# Mutations at a nanobody interface with an Hpt domain

The starting design was a 118-residue nanobody (VHH), modelled against a largely helical Hpt domain-containing protein from Eubacteriales.

Target sequence: MSLYKFYRAIDGDFEAACRRFYNENMLQKFLIRFLDEPCCAELNDALGRHDRDAAIKAVHTLTGQARSFGFIRLEKKSAALLQALRGNRDEEITELRYEVTAEYIGIVQAIRSLASELGIFM

Starting nanobody: QVQLVQSGGGLVQAGGSLRLSCAASVRISNSYIVGWYRQAPGKQRELVADILTPRLIDYADSGKGRFTISRDNAKNTVYLQMNRLKPEDTAVYYCHAQSFPDPDDGAWGQGTQVTVSS

Structure prediction before any mutation:
């Protein structure tokens, strides 16, 4: 119930996530673990110092994580940002950076709500 | 690729205790969920307990209150302390580790027989 509500809130692919993780208990634990993943912060730090290679590495990692968890919108936006970085398309990079960050923040807030419903105090 | 080596197990009288160990070949961090599963003859493999952090532990109802899972990151080892064992606990016990957010099924230990005599 809580996982289903979480995936509805973020417009995510619950069935895909369930196929990738051994069971729902594992998915719950890894969702909470995702809060400690540094790749979004590393992406923004790399972009701030104009380190294209570091940004590509960070966003590639974020895209893979989003795919694994079924975060459809984050996957699409981060994959687009990856392509814009590879193509050196500065205007797209700026716009997509904000879109990726906004989607990430929404997912983090939804995970914190999920953790609260499960009695896990963060 | 992580390899899991199990130890412990064996024959014990009902009411007794056993401690199972699962040692990892690489450093297991808070990115790994490690758990114990068991399979009795003619039954499907079932979760016994798993752990990511001391605050993120699950126990199956069959062992709740009797079994304790713990993790020693310095030794790269996860333990299952099984107390007040019953004949119904007789099974092959497997440890399992999955790294965040690996799309694979994870790694399995070799299995260890636990036999509880009445």
């Amino acid at each position: 119930m809580s996982l289903y509500k979480f995936y509805r809130a973020i417009d995510g692919d619950f069935e895909a996530a369930c196929r990738r993780f051994y069971n729902e208990n594992m998915l719950q634990k890894f969702l909470i673990r995702f809060l400690d993943e540094p790749c979004c912060a590393e992406l923004n730090d790399a972009l701030g110092r104009h380190d294209r290679d570091a940004a590509i590495k960070a966003v590639h990692t974020l895209t893979g994580q989003a795919r694994s968890f079924g975060f459809i919108r984050l996957e699409k936006k981060s994959a687009a940002l990856l392509q814009a970085l590879r193509g050196n398309r500065d205007e797209e990079i700026t716009e997509l950076r904000y879109e990726v960050t906004a989607e990430y923040i929404g997912i983090v807030q939804a995970i914190r709500s999920l953790a609260s419903e499960l009695g896990i105090f963060m | 690729q992580v390899q899991l080596v199990q130890s412990g197990g064996g024959l014990v009288q009902a009411g007794g205790s056993l401690r199972l160990s699962c040692a990892a070949s690489v450093r297991i961090s808070n990115s790994y969920i490690v758990g114990w599963y068991r399979q009795a003859p003619g039954k499907q493999r079932e979760l016994v307990a798993d752990i990511l952090t001391p605050r993120l532990i699950d126990y199956a109802d069959s062992g709740k209150g009797r079994f304790t899972i713990s993790r020693d990151n310095a030794k790269n080892t996860v333990y299952l302390q099984m107390n007040r064992l019953k004949p119904e606990d007789t099974a092959v016990y497997y440890c399992h580790a999955q790294s965040f957010p690996d799309p694979d099924d994870g790694a399995w230990g070799q299995g260890t027989q636990v036999t509880v005599s009445s």

Residues are numbered sequentially along each chain, without an antibody numbering scheme. The binder's CDR1 and CDR2 lay against target Met26, Lys29 and Phe30, while CDR3 reached from this patch toward target Gln65 and Phe69. Framework residues Tyr37 and Trp108 rested on target Tyr22.

All structures and binding outcomes are predictions, with no experimental measurements behind them. Each design was compared with its parent, the best design up to that point.

## 1. Asp50 and Leu56

The first design had tryptophan in place of Asp50 and histidine in place of Leu56, both in CDR2. Asp50 had formed a salt bridge with target Lys29, and Leu56 had packed against target Lys29, Ile32 and Ile120.

Relative to the parent, predicted binding was far worse, and no reliable pose emerged. Losing a charge partner and an aliphatic contact around the same lysine may have been responsible.

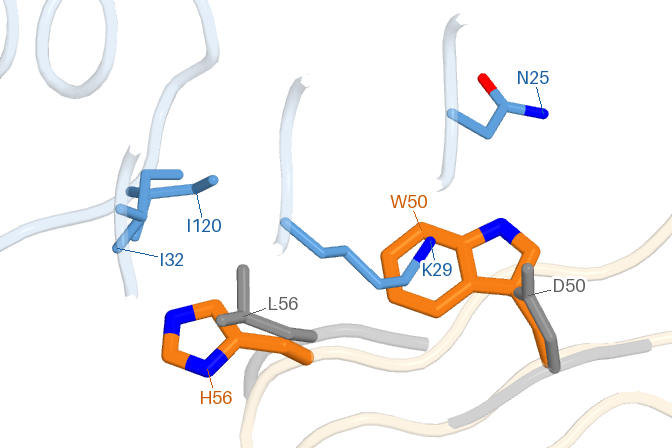
Trp50 and His56 overlaid on the parent's pose near target Asn25, Lys29, Ile32 and Ile120, with old side chains gray, new ones orange and target residues blue. The close-ups each come from a single predicted structure, whose polar contacts are dashed; the description keeps to bonds found in a majority of the models.

## 2. Ser99

Asparagine was put in place of CDR3 Ser99, which had only grazed target Phe30.

The mutation left predicted complex formation about unchanged, and the parent was kept. Asn99 was equally peripheral, which may explain the tolerance, although binder Ser31 lost its hydrogen bond to target Arg33.

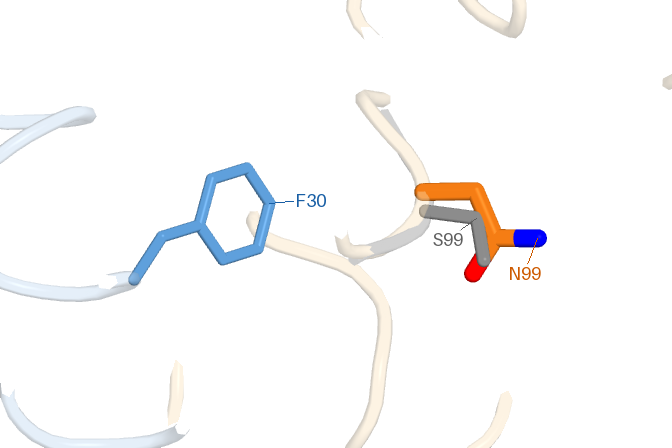
Asparagine in place of Ser99, beside target Phe30.

## 3. Ile33

This design carried tryptophan in place of CDR1 Ile33, which had packed against target Met26, Lys29 and Phe30.

With this mutation, engagement was expected to be severely impaired, and the binder could not be placed with confidence. The broad, fused rings of tryptophan may have been the wrong shape for this site.

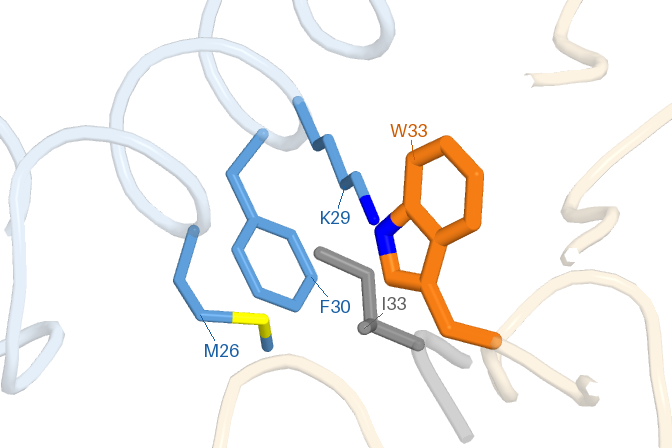
Tryptophan in place of Ile33, with target Met26, Lys29 and Phe30.

## 4. Ser31 and Phe100

Asparagine went in place of CDR1 Ser31, and methionine in place of CDR3 Phe100. The serine had hydrogen-bonded to target Arg33, and the phenylalanine had lain against target Phe30, Arg33, Glu37, Gln65 and Phe69.

The binder bearing both mutations underperformed the parent in predicted binding, and its pose was uncertain. Flexible methionine may substitute poorly for a flat ring among aromatic neighbours, though Asn31 could also have contributed.

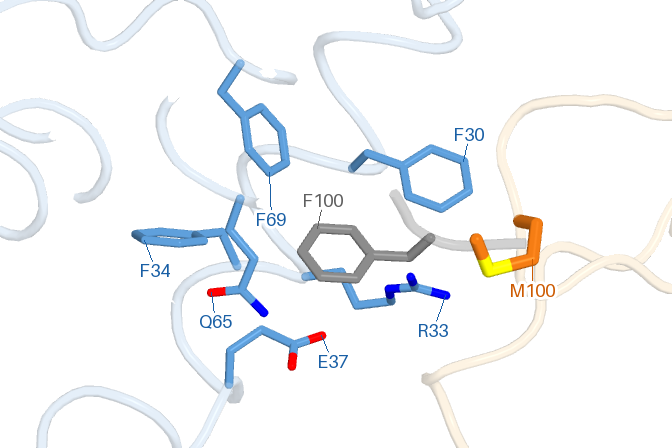
Methionine in place of Phe100, with target Phe30, Arg33, Phe34, Glu37, Gln65 and Phe69.

## 5. Ser31 and Asp58

Arginine was introduced in place of Ser31, the hydrogen-bond partner of target Arg33, and threonine in place of CDR2 Asp58. The aspartate had packed on target Asn25 and paired with target Lys29.

What followed was enhanced predicted binding, and this design became the parent. Arg31 formed a salt bridge with target Glu37, despite lying near the like charge of target Arg33. Thr58 hydrogen-bonded to target Asn25 and Lys29, and binder Asp50 gained a hydrogen bond to the same asparagine. Either the new charge pair or the reorganized polar network could explain the gain.

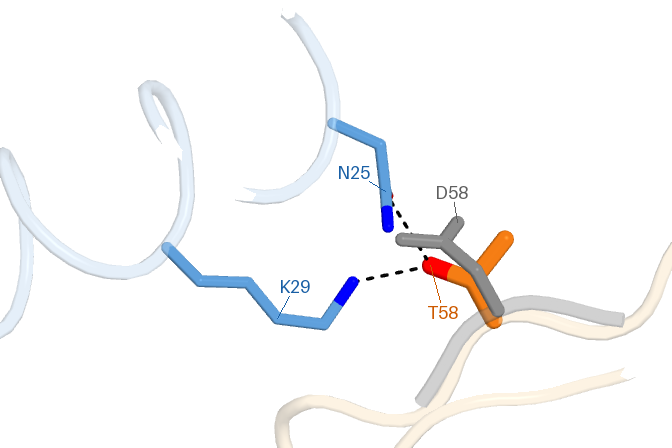
Threonine in place of Asp58, with target Asn25 and Lys29.

## 6. Asp50

Tyrosine was tried in place of Asp50, which now held both target Asn25 and Lys29.

The computed verdict was much weaker binding, with no dependable pose. This single mutation suggested that the site needed a compact carboxylate, whose charge and fit a neutral ring could not reproduce.

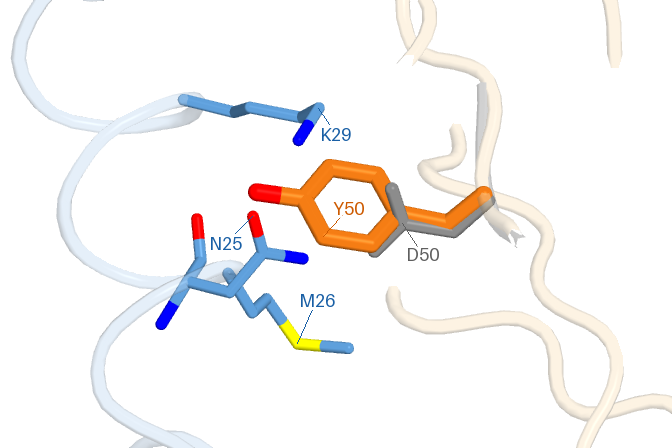
Tyrosine in place of Asp50, overlaid on the parent's pose with target Asn25, Met26 and Lys29.

## 7. Ser99 and Pro101

CDR3 received phenylalanine in place of Ser99 and threonine in place of Pro101. Ser99 had brushed target Phe30, whereas Pro101 had packed on target Gln65 and made a backbone hydrogen bond to target Ser68.

Compared with the parent, the design was predicted to bind worse. Phe99 added no real packing, and Thr101 only skimmed the proline's former partners. Proline restricts backbone motion, so its removal may have loosened the loop.

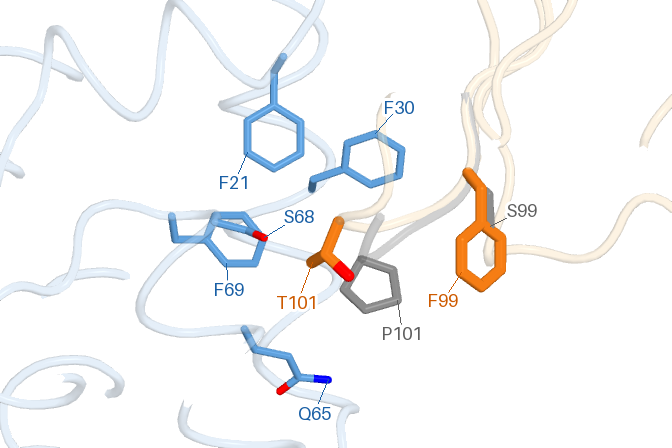
Phe99 and Thr101 in place of serine and proline, with target Phe21, Phe30, Gln65, Ser68 and Phe69.

## 8. Leu56 and Ser99

This design combined phenylalanine in place of Leu56 with asparagine in place of Ser99. The leucine had nestled against target Lys29, Ile32 and Ile120, while the serine had hardly reached target Phe30.

The pair strongly disfavored predicted complex formation, and no credible pose was found. Because Asn99 alone had been tolerated in the earlier parent, Phe56 was the likelier cause. A rigid ring may fit this aliphatic patch less well than leucine.

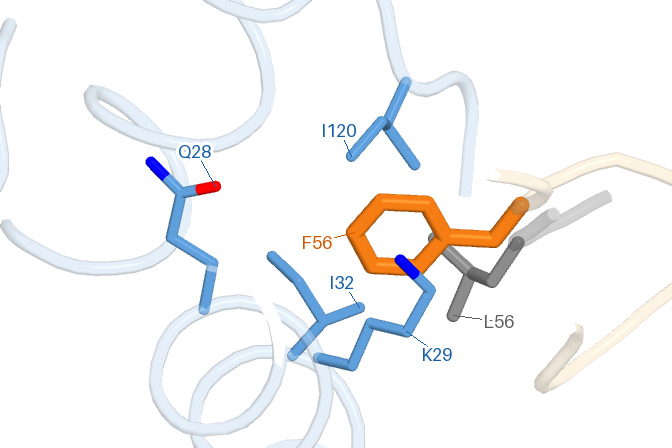
Phenylalanine in place of Leu56, with target Gln28, Lys29, Ile32 and Ile120.

## 9. Asn30 and Thr58

Glycine was put in place of CDR1 Asn30, whose backbone had hydrogen-bonded to target Arg33. Aspartate returned in place of Thr58, which had hydrogen-bonded to target Asn25 and Lys29.

With these mutations, engagement was expected to be impaired. Gly30 kept the backbone bond. Asp58 regained its salt bridge to target Lys29 but lacked threonine's contacts with target Asn25, and binder Arg55 lost a hydrogen bond to the backbone of target Phe121. An extra salt bridge apparently did not offset these losses or the flexibility of glycine.

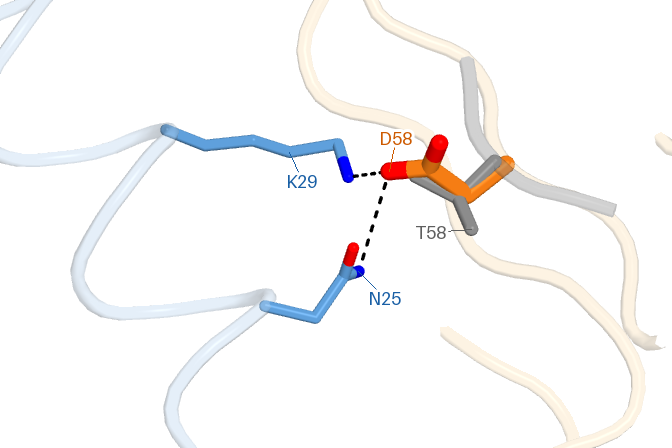
Aspartate in place of Thr58, with target Asn25 and Lys29.

## 10. Arg31 and His96

Glycine went in place of Arg31, the salt-bridge partner of target Glu37. Tryptophan went in place of CDR3 His96, which had lightly touched target Tyr22 and Met26.

The resulting binder fell far below the parent in predicted binding. Trp96 packed on both target residues, but Gly31 made only glancing contacts. Binder Gln98 also lost its packing on target Phe30, as did Phe100 on target Arg33 and Phe34. The missing salt bridge and disturbed CDR3 packing probably outweighed the added surface.

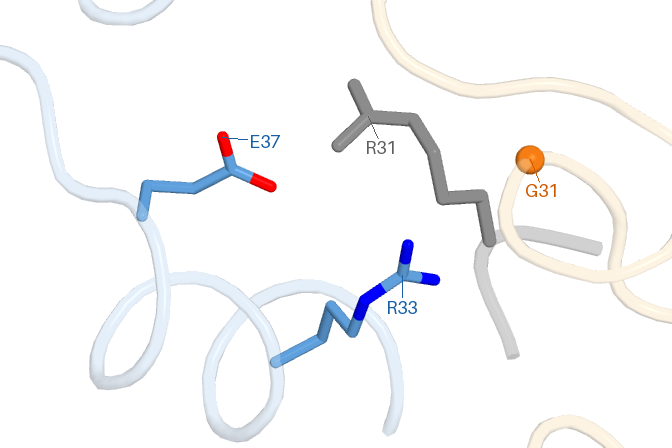
Glycine in place of Arg31, with target Arg33 and Glu37.

## 11. Asp50 and Phe100

Serine was introduced in place of Asp50, and histidine in place of Phe100. The aspartate had bonded to target Asn25 and Lys29, and the phenylalanine's neighbours had included target Phe30, Phe34 and Phe69.

The predicted consequence was a large loss of binding, without a trustworthy pose. Serine cannot form a salt bridge, and histidine is smaller and more polar than phenylalanine, so either mutation could have contributed.

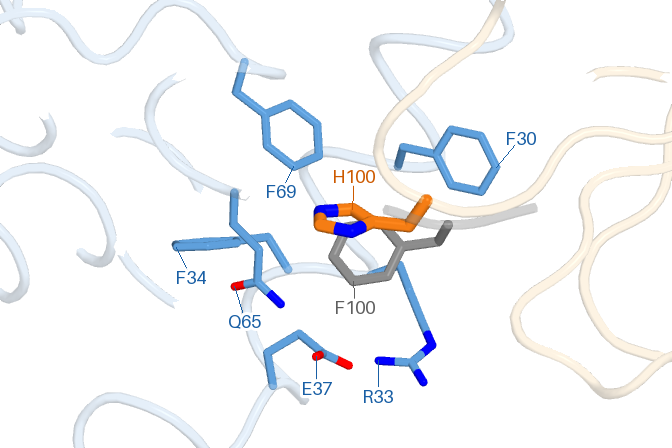
Histidine in place of Phe100, overlaid on the parent's pose with target Phe30, Arg33, Phe34, Glu37, Gln65 and Phe69.

## 12. Ile33 and Leu56

This design had valine in place of Ile33 and glutamate in place of Leu56. Both old residues had packed on target Lys29, the isoleucine also on target Met26 and Phe30, and the leucine on target Ile32 and Ile120.

The design was assessed as a far weaker predicted binder, and its placement was unresolved. Valine may have underfilled its site, while glutamate would have brought charge to a nonpolar patch.

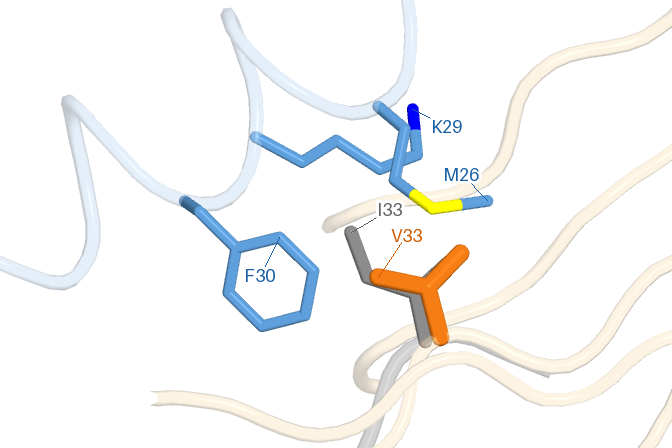
Valine in place of Ile33, with target Met26, Lys29 and Phe30.

## 13. Tyr32 and Gln98

Tryptophan was put in place of CDR1 Tyr32, which had made no lasting target contact. Valine was put in place of CDR3 Gln98, which had packed on target Met26 and Phe30.

Relative to the parent, predicted binding was better, and both mutations were carried forward. Val98 kept the same partners and Trp32 also lacked steady contact, while binder Asp50 and Thr58 lost their hydrogen bonds to target Asn25. Nonpolar valine plausibly suited the methionine and phenylalanine better, although an indirect effect of Trp32 remained possible.

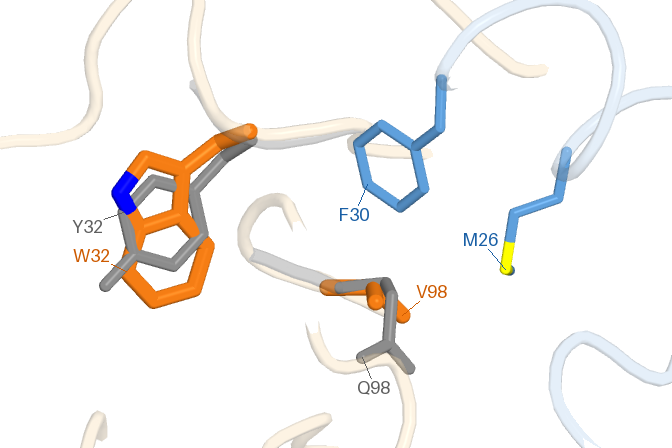
Trp32 and Val98 in place of tyrosine and glutamine, with target Met26 and Phe30.

## 14. Arg31 and Phe100

Histidine went in place of Arg31, which had paired with target Glu37. Glutamine went in place of Phe100, which had spanned target Phe30, Arg33, Phe34, Glu37, Gln65 and Phe69.

The mutations disfavored predicted complex formation. His31 packed on target Arg33 and bonded to it through the backbone, but the salt bridge was gone. Gln100 merely brushed target Phe30 and Arg33. The loss of both charge pairing and aromatic packing was a likely explanation.

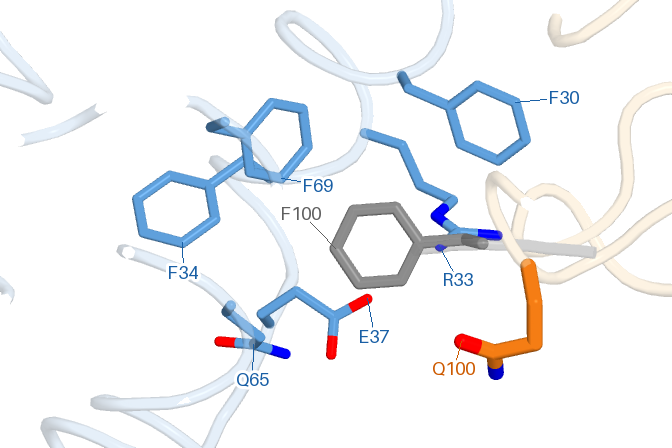
Glutamine in place of Phe100, with target Phe30, Arg33, Phe34, Glu37, Gln65 and Phe69.

## 15. Ile33

Tyrosine was tried in place of Ile33, which still rested on target Met26, Lys29 and Phe30.

With this mutation, engagement was expected to be enhanced, and the design became the parent. Tyr33 kept the same partners. Binder Tyr37, Leu47 and Asp50 gained packing on target Tyr22, Asn25 and Lys29, respectively, although Thr58 and Phe100 each lost some. A single ring may have filled the site better than isoleucine without the width of tryptophan, which had been tested in a different parent.

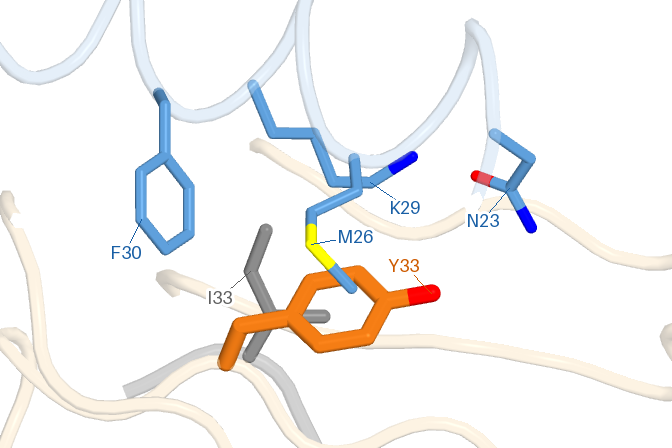
Tyrosine in place of Ile33, with target Asn23, Met26, Lys29 and Phe30.

## 16. Asp50 and Pro101

This design carried serine in place of Asp50 and leucine in place of Pro101. The aspartate had packed and paired with target Lys29, and the proline had rested on target Gln65 and Phe69.

The binder bearing them greatly underperformed the parent in predicted binding. Ser50 hydrogen-bonded to target Asn25 and Lys29, but Leu101 made no stable contact. Binder Asp102 and Asp104 lost their salt bridges to target Arg20, and Tyr37 its packing on target Tyr22. New hydrogen bonds apparently could not compensate for the missing charge and weakened CDR3 contacts.

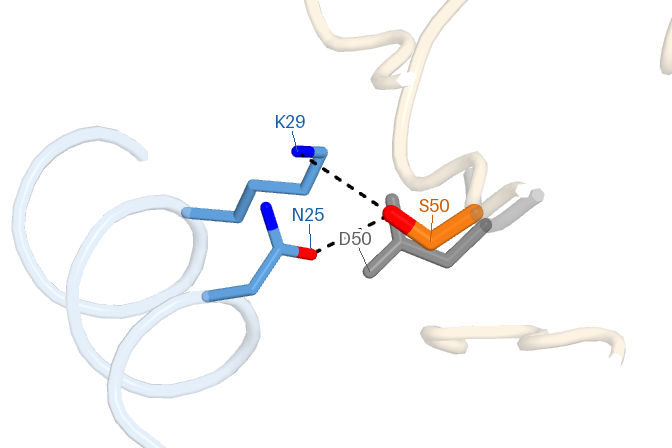
Serine in place of Asp50, with target Asn25 and Lys29.

## The best design and the target's preferences

Design 15 was the best overall, with a confidently modelled interface and far better predicted binding than the start. It carried Arg31, Trp32, Tyr33, Thr58 and Val98.

Final nanobody: QVQLVQSGGGLVQAGGSLRLSCAASVRISNRWYVGWYRQAPGKQRELVADILTPRLITYADSGKGRFTISRDNAKNTVYLQMNRLKPEDTAVYYCHAVSFPDPDDGAWGQGTQVTVSS

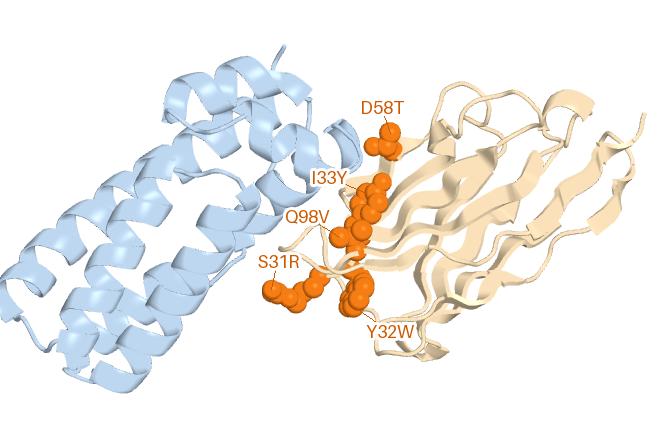
The final complex, with the target pale blue, the binder pale orange and side chains differing from the start as orange spheres.

The predictions favored close packing on target Met26, Lys29 and Phe30, with tyrosine at binder position 33 and nonpolar valine at 98. They also favored leucine at 56 against target Ile32 and Ile120, phenylalanine at 100 among the target's aromatic residues, and proline at 101. Framework Tyr37 and Trp108 covered target Tyr22.

Around this core, the preferred design matched the target's charges: binder Asp50 with target Lys29, Arg31 with target Glu37, and Asp102 and Asp104 with target Arg20. Neutral threonine appeared to suit position 58, while position 99 offered little.

The predictions argued against tryptophan at 33 and an aromatic ring at 50. Every design that replaced Asp50, Leu56, Phe100, Pro101 or the acquired Arg31 also lost predicted binding. Most of those designs carried paired mutations, so the case for keeping each residue is suggestive rather than isolated.